# Antibody Fv mutants against a Xanthomonas campestris OB-fold protein

The target was an OB-fold protein from Xanthomonas campestris.

Target sequence, possibly a single domain: MTTTRRFIVCITLATAPFAHAQTPIPVAPAELVSEYRANPIAANRRLAGKSVIITGAISGIDEAKPGTAVISFGGAWDGYLVNAYTTEDTAAELSIGQNVTLQCDSVRRGKKFAPDVIAESCRIL

Starting Fv, numbered sequentially along each chain: VH: QVQLQESGAGLVKPSETLSLTCGVAGGFRSFDYYSWIRQPPGKGLEWIGEINHSGRAYYNPSLKSRVTISVDTSKSQFSLKLSSVTAADTAVYYCARAGTKYGGLLGLTYWGQGTLVTVSS VL: DIQMTQSPSILSASVGDRVTITCRASQSIYARLAWYQQKPGKAPTLVIYDADSLYSGVPSRFSGTESGTEFTLTISSLQPDDFATYYCQQRNPKSITFGQGTKLEIK

Folding the sequences together gives this model.
């Protein structure tokens, strides 16, 4: 009797929300930009609305709206620019030049490729 | 705020080397770029080249064979050398800083006042 | 090598006029374009970056547009302080080119 109740409780608690989280797509900033530039329609079908993992060296840290910040990958000399939005608290832990891995809830093409790609709701892994 | 100041000889003889220094008050920032631009009297702006804090430089292809830009981080200075000058190199020379925001280039946000260099016998 | 062709070379206008200055790139530069204003005897000052973004402290009568390889600077109602020479600048990676300039002068 007692054993059956433990099985039922374990089934109801553990699996649904965490197991159904999407598997983030690993991307490098330059390759991400290249994909969007080569075919924005195909890139959107693969990436839009999907979680990604971005690994790269930070080129910029800027404040945005109150409580939010932008982490940049690439820039003028690199030929690509990816802007990753996060919280001010997260950004405060980071430094320009640091190699970081971020998980971001979504990516999209920037308006007029300025920036080339925008990543939203990013956090440090 | 960053202040930029050009210095160097205002008169250079033909075939000699033009040499200028730009002081960067407050020092160099990582991921900013530091540029030399010139303007012949009554004419337009010409980009000469730019350099980062680590000393990596890129040059205008039309001037590349004669130009060297270098940085001295201990003195917070970057410099221009232009060899084998002629009267066509007479210009106002500017140093400038290309600032960034959100990793994007803001353009040349800070300029020195400019210094006239005359190439004459 | 990216060529920037700026037009017109000289533009005569009156206070209150709407004026437009154009730069064309020889190839795609996306939004990597800036506009500068230069008054006689002074260093240039930044007006527009990223083709259409107004730099801090620049009056809102200035605006920029991009269509393909064509870029414009517009002053919606010309003021006495706006008579100057204007330059576009492209900033592709490792390649930087100014347009030849547009002198905006009083009619």
């Amino acid at each position: 009797m007692t054993t059956t109740r433990r099985f039922i409780v374990c089934i109801t608690l553990a699996t649904a929300p965490f197991a159904h989280a999407q598997t983030p797509i690993p991307v490098a900033p330059a390759e991400l930009v290249s994909e969007y530039r080569a075919n924005p329609i195909a890139a959107n079908r693969r990436l839009a609305g999907k979680s990604v993992i971005i690994t790269g060296a930070i080129s910029g840290i800027d404040e945005a709206k109150p409580g939010t910040a932008v982490i940049s990958f690439g820039g003028a000399w690199d030929g690509y620019l990816v802007n990753a939005y996060t919280t001010e608290d997260t950004a405060a832990e980071l430094s320009i030049g640091q190699n970081v891995t971020l998980q971001c809830d979504s990516v999209r093409r920037g308006k007029k490729f300025a920036p080339d790609v925008i990543a939203e709701s990013c956090r440090i892994l | 705020q960053v202040q930029l100041q050009e210095s160097g000889a205002g008169l250079v003889k033909p075939s000699e080397t033009l040499s200028l220094t730009c002081g960067v008050a407050g020092g160099f920032r990582s991921f900013d770029y530091y540029s030399w631009i010139r303007q012949p009297p009554g004419k337009g702006l010409e980009w000469i080249g730019e350099i980062n804090h680590s000393g990596r430089a890129y040059y205008n292809p039309s001037l590349k064979s004669r130009v060297t830009i270098s940085v001295d981080t201990s003195k917070s200075q970057f410099s221009l050398k232009l060899s084998s000058v002629t009267a066509a190199d007479t210009a106002v020379y500017y140093c400038a800083r290309a600032g960034t925001k959100y990793g994007g280039l803001l353009g040349l946000t800070y300029w020195g006042q400019g210094t006239l260099v005359t190439v004459s016998s | 090598d990216i060529q920037m062709t700026q037009s017109p070379s000289i533009l005569s206008a009156s206070v209150g006029d709407r004026v437009t200055i154009t730069c064309r790139a020889s190839q795609s530069i996306y939004a990597r374009l800036a506009w500068y204003q230069q008054k006689p005897g002074k260093a240039p000052t930044l007006v527009i970056y990223d083709a259409d973004s107004l730099y801090s402290g620049v009056p809102s009568r200035f605006s920029g547009t991009e269509s393909g390889t064509e870029f414009t600077l517009t002053i919606s109602s010309l003021q006495p302080d706006d008579f100057a020479t204007y330059y576009c600048q492209q900033r592709n990676p490792k390649s930087i080119t100014f347009g030849q300039g547009t002198k905006l002068e009083i009619k």

All structures and outcomes here were computed by a prediction model, and real binding may differ.

## 1. Heavy-chain Y102I

Heavy-chain Y102I ranked worse than the starting design, which remained the template (the best design so far). In CDR-H3, the tyrosine had rested against target D62 and V70 and hydrogen-bonded to the E63 backbone, while its own backbone bonded to target D62, S72 and N83. The mutant could not be placed reliably, so its contacts offered no explanation.

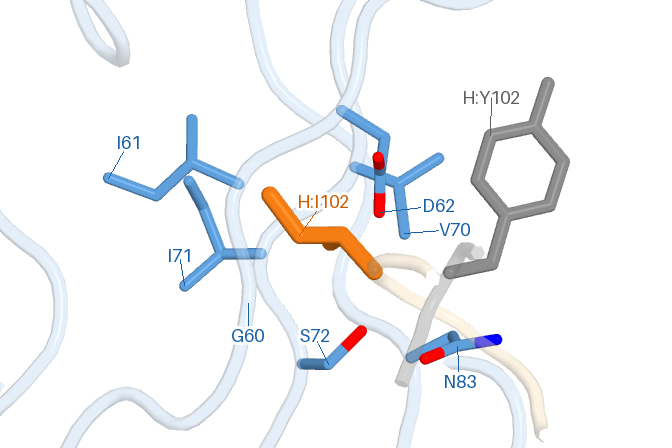
Heavy-chain Y102I laid onto the template's pose, with the old side chain gray, the new one orange and target residues including D62, V70, S72 and N83 blue. Dashes in these pictures mark polar contacts in a single prediction; the discussion ignores those that don't recur across predictions.

## 2. Heavy-chain Y58K

Heavy-chain Y58K ranked about level with the template and was not kept. Like the tyrosine, this CDR-H2 lysine lay against target W77, and it added a hydrogen bond to that residue's backbone. Light-chain P93 lost contact with target A76 and W77, perhaps offsetting the gain.

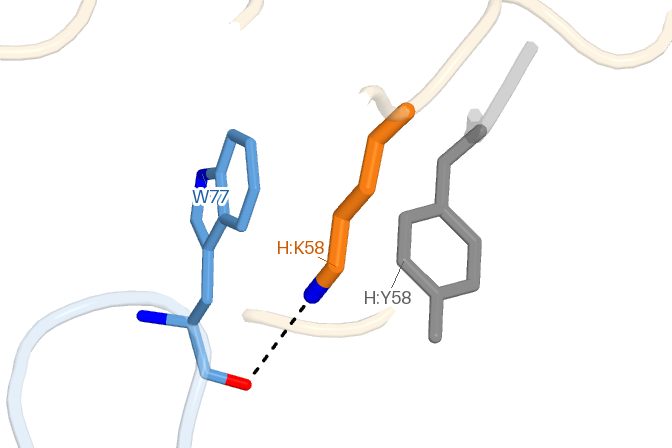
Heavy-chain Y58K beside target W77.

## 3. Heavy-chain E50F

Heavy-chain E50F left predicted binding about the same and was set aside. In CDR-H2, phenylalanine still touched target W77 but gave up the glutamate's hydrogen bond to it. Light-chain P93 also lost contact with W77, while light-chain E66 gained a salt bridge to target K112.

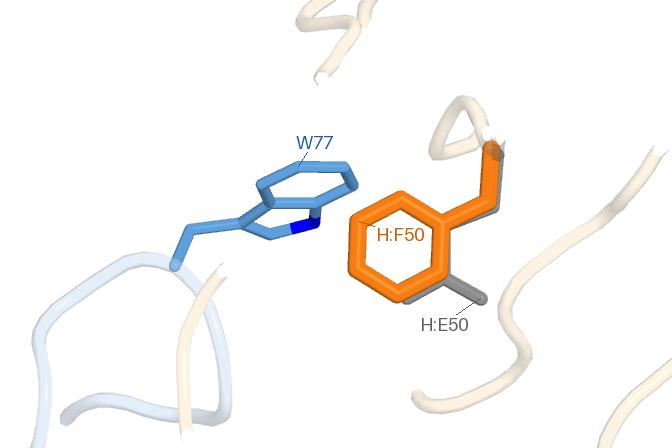
Heavy-chain E50F and target W77, with the old binder laid onto the new pose.

## 4. Heavy-chain Y33F

With heavy-chain Y33F, the ranking hardly moved and the template stayed. Either ring at this CDR-H1 position met target A76 and W77, suggesting that the hydroxyl was dispensable. Target K112 switched its salt bridge from light-chain D52 to light-chain E66.

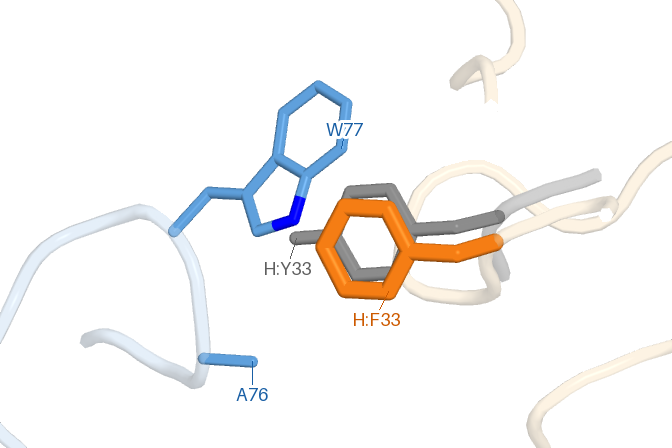
Heavy-chain Y33F with target A76 and W77.

## 5. Heavy-chain F31R

Heavy-chain F31R was predicted to bind more tightly and became the template. The CDR-H1 phenylalanine had leaned on target S59, I96 and G97. Arginine instead lay against target G60, formed a salt bridge with D62 and hydrogen-bonded to S72.

A long, positively charged side chain probably suited these acidic and polar strand residues. Elsewhere, light-chain D52 settled against target K112, heavy-chain Y102 lost its backbone bond to target D62, and light-chain P93 lost contact with target A76.

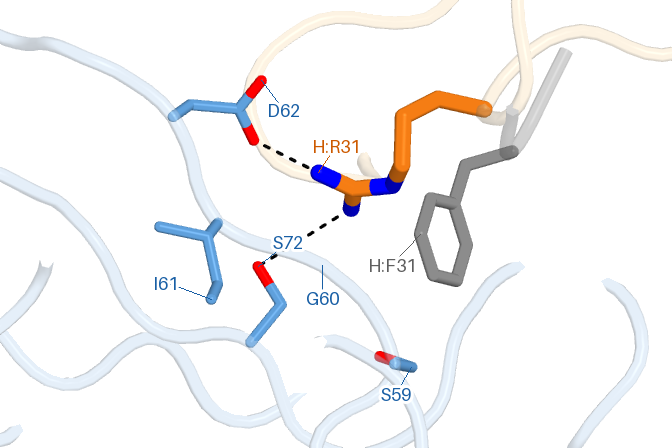
Heavy-chain F31R with target S59, G60, D62 and S72, the old binder laid onto the new pose.

## 6. Heavy-chain Y58K

On the template carrying F31R, heavy-chain Y58K ranked better and was carried forward. Lysine again preserved the contact with target W77 and bonded to its backbone, this time with no losses elsewhere. The local contacts matched those of mutant 2, so the mutation's value apparently depended on the surrounding interface.

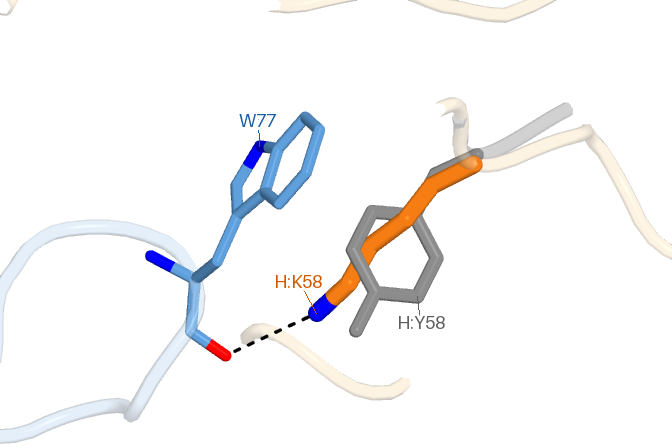
Heavy-chain Y58K next to target W77.

## 7. Light-chain R32Y

Light-chain R32Y ranked much like the template and was not adopted. Both side chains at this CDR-L1 position touched target F113. Heavy-chain L105 gained a backbone-to-backbone hydrogen bond with F113, and light-chain Y30 met target K112 and bonded to target D116. However, light-chain D52 lost its salt bridge to K112, and the added contacts brought no net benefit.

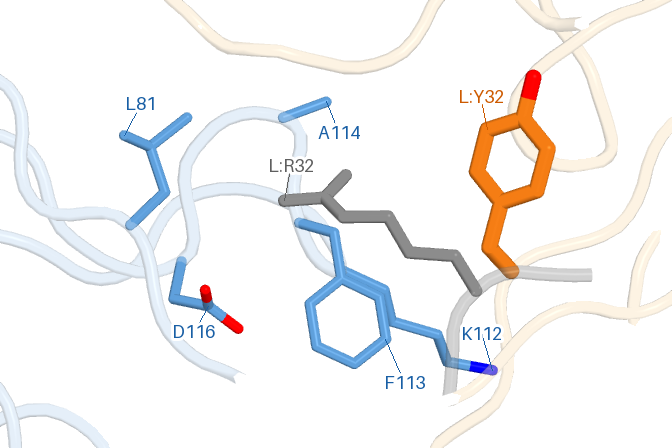
Light-chain R32Y among target L81, K112, F113, A114 and D116.

## 8. Heavy-chain Y102M

Heavy-chain Y102M was predicted to bind more weakly and was dropped. Methionine retained the tyrosine's contacts with target D62, A64 and V70 and its backbone bond to N83. Heavy-chain R31 lost its hydrogen bond to target S72, although light-chain R32 gained a salt bridge to target D116. A flexible side chain may have covered these strands less well than a flat ring.

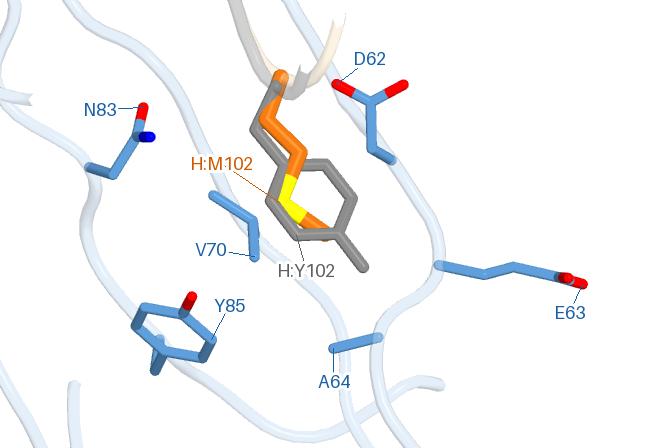
Heavy-chain Y102M with target D62, A64, V70 and N83.

## 9. Light-chain Y30N

Light-chain Y30N made little difference to the ranking, so the template stood. The CDR-L1 tyrosine had rested on target R37 and F113, which the shorter asparagine only grazed. Light-chain S53 gained a hydrogen bond to target K111, while light-chain D52 lost its salt bridge to target K112. The ring seemed replaceable.

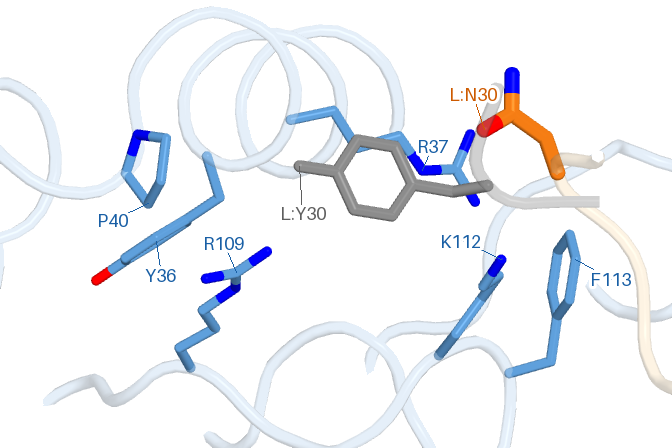
Light-chain Y30N near target R37, K112 and F113.

## 10. Heavy-chain I51V

Predicted binding was essentially unchanged by heavy-chain I51V, which was not retained. Both side chains at this CDR-H2 position only brushed target W77, so there was probably little to lose by shortening it.

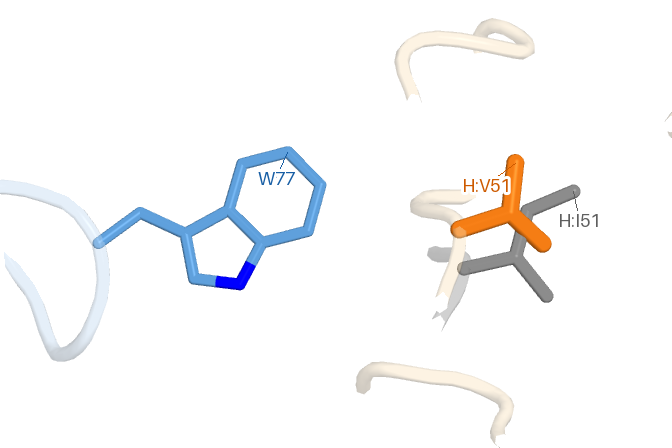
Heavy-chain I51V with target W77.

## 11. Light-chain R91Y

Light-chain R91Y ranked worse and was discarded. The CDR-L3 arginine had made marginal contact with target A76, and tyrosine found no consistent partner on the target. Heavy-chain Y102 gained a hydrogen bond to the target E63 backbone, and light-chain R32 a salt bridge to target D116. These contacts did not explain the decline.

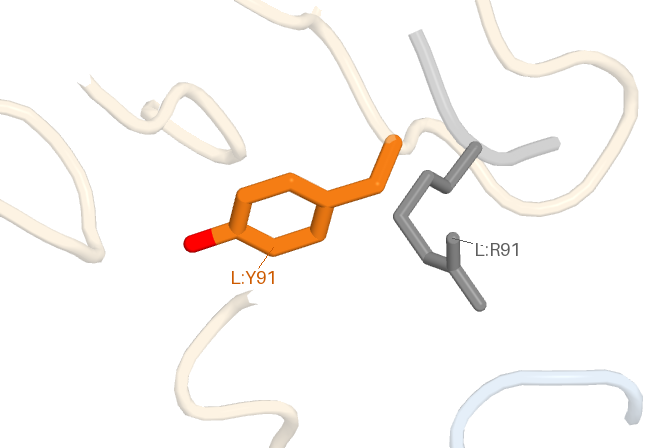
Light-chain R91Y, with no target residue near enough to be drawn.

## 12. Light-chain Y30F

Light-chain Y30F ranked on a par with the template and did not replace it. Phenylalanine kept the contact with target R37 but lost the one with F113. Like Y30N, this suggested a tolerant position.

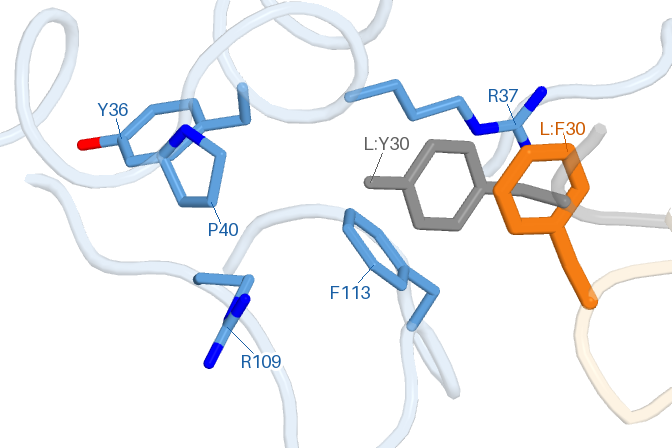
Light-chain Y30F with target Y36, R37, P40 and F113.

## 13. Heavy-chain Y102H

For heavy-chain Y102H, the prediction was weaker binding, and tyrosine stayed. Histidine kept the contacts with target D62 and V70 and the backbone bond to N83, and it added a hydrogen bond to the E63 backbone. It no longer reached target A64, so the smaller, more polar ring may have filled the site less well.

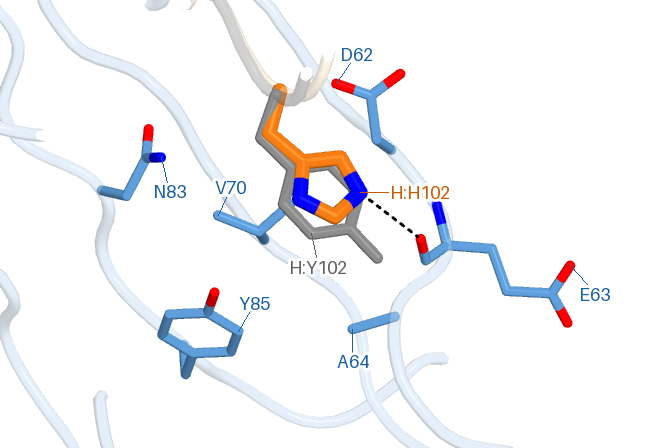
Heavy-chain Y102H with target D62, E63, A64, V70 and N83.

## 14. Heavy-chain Y102G

Heavy-chain Y102G ranked far worse and was not kept. The backbone bond to target N83 survived, but the contacts with D62, A64 and V70 vanished with the side chain. Heavy-chain Y33 also parted from target A76, while light-chain R32 gained a salt bridge to target D116. Lost surface coverage, perhaps with a more flexible loop, likely made glycine costlier than isoleucine, methionine or histidine.

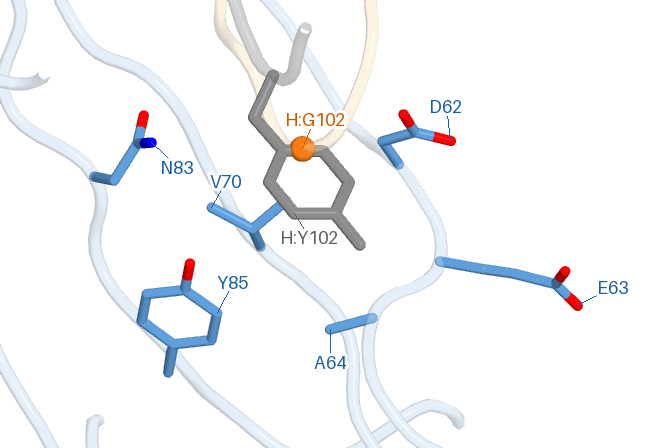
Heavy-chain Y102G with target D62, A64, V70 and N83.

## 15. Light-chain D50N

Light-chain D50N was predicted to bind about as tightly as the template, which was retained. The CDR-L2 aspartate had only skimmed target K112, F113 and A114, and asparagine skimmed A114 alone. The negative charge apparently contributed little.

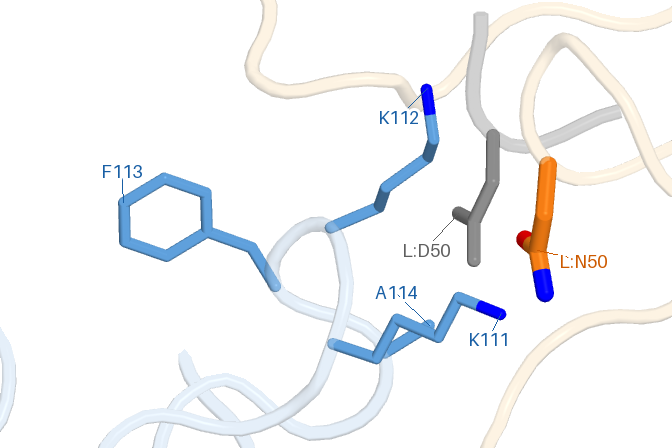
Light-chain D50N near target K111, K112, F113 and A114.

## 16. Heavy-chain Y33A

Heavy-chain Y33A ranked about the same and was not carried forward. Alanine still touched target A76 and W77, but the pose shifted. Heavy-chain S30 bonded to the target S59 backbone, and heavy-chain R31 met S59 and made a backbone-to-backbone bond with target A76. Heavy-chain E50 lost its hydrogen bond to W77, and heavy-chain Y102 its contact with target A64. The rearrangement may have compensated for the missing ring.

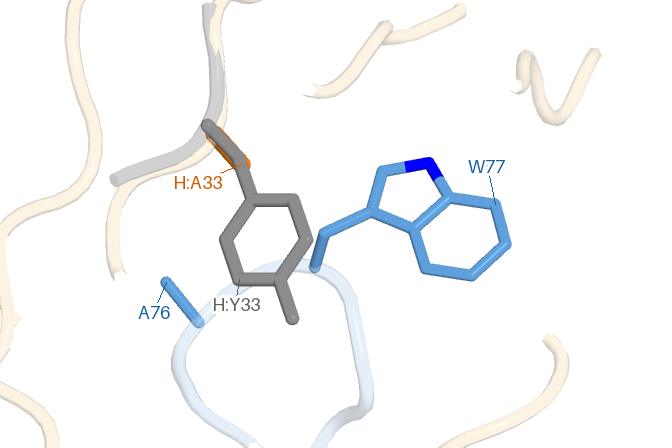
Heavy-chain Y33A with target A76 and W77, the old binder laid onto the new pose.

## 17. Heavy-chain G104V

Heavy-chain G104V ranked better and became the template. The CDR-H3 glycine had scarcely reached target L81 and A114, whereas valine nestled against both and against P115. Covering this nonpolar patch probably outweighed the loss of the hydrogen bond from heavy-chain K58 to the target W77 backbone.

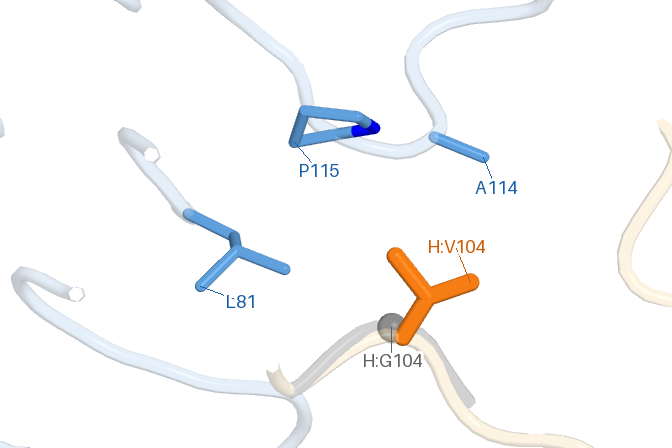
Heavy-chain G104V with target L81, A114 and P115.

## Resulting design

The best design overall carried heavy-chain F31R/Y58K/G104V. It ranked far better than the start, and its interface was predicted with moderate confidence.

Its sequence: VH: QVQLQESGAGLVKPSETLSLTCGVAGGFRSRDYYSWIRQPPGKGLEWIGEINHSGRAKYNPSLKSRVTISVDTSKSQFSLKLSSVTAADTAVYYCARAGTKYGVLLGLTYWGQGTLVTVSS VL: DIQMTQSPSILSASVGDRVTITCRASQSIYARLAWYQQKPGKAPTLVIYDADSLYSGVPSRFSGTESGTEFTLTISSLQPDDFATYYCQQRNPKSITFGQGTKLEIK

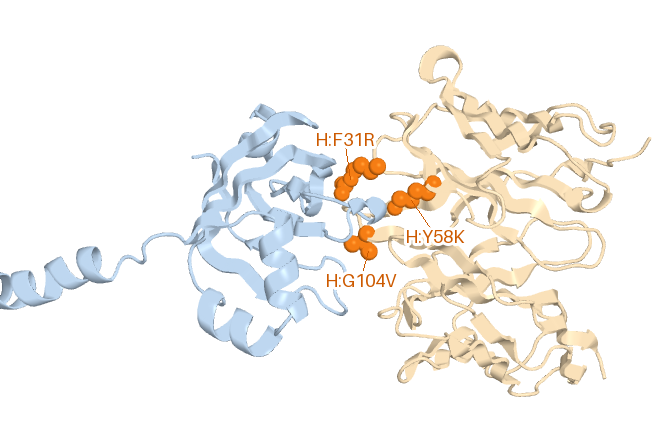
The whole complex, with the target pale blue, the binder pale orange and the side chains of heavy-chain F31R/Y58K/G104V as orange spheres.

## What the predictions favored

The predictions favored an interface carried mainly by the heavy chain. On the target's strands, they preferred arginine at heavy-chain 31, pairing with target D62 and S72, and tyrosine at heavy-chain 102, covering target D62, A64 and V70. A small hydrophobic side chain, valine, suited heavy-chain 104 beside target L81, A114 and P115.

Target W77 was surrounded by heavy-chain Y33, E50, N52, R56 and K58. Positions 33 and 50 tolerated the replacements tried, and lysine at 58 helped only once heavy-chain R31 was present. Light-chain D52 supplied a salt bridge to target K112, while mutations at light-chain 30, 32 and 50 made little difference, even though light-chain R32 ended up near the like-charged target R37.

The changes to avoid were light-chain R91Y and replacing heavy-chain Y102 with a smaller side chain, above all glycine.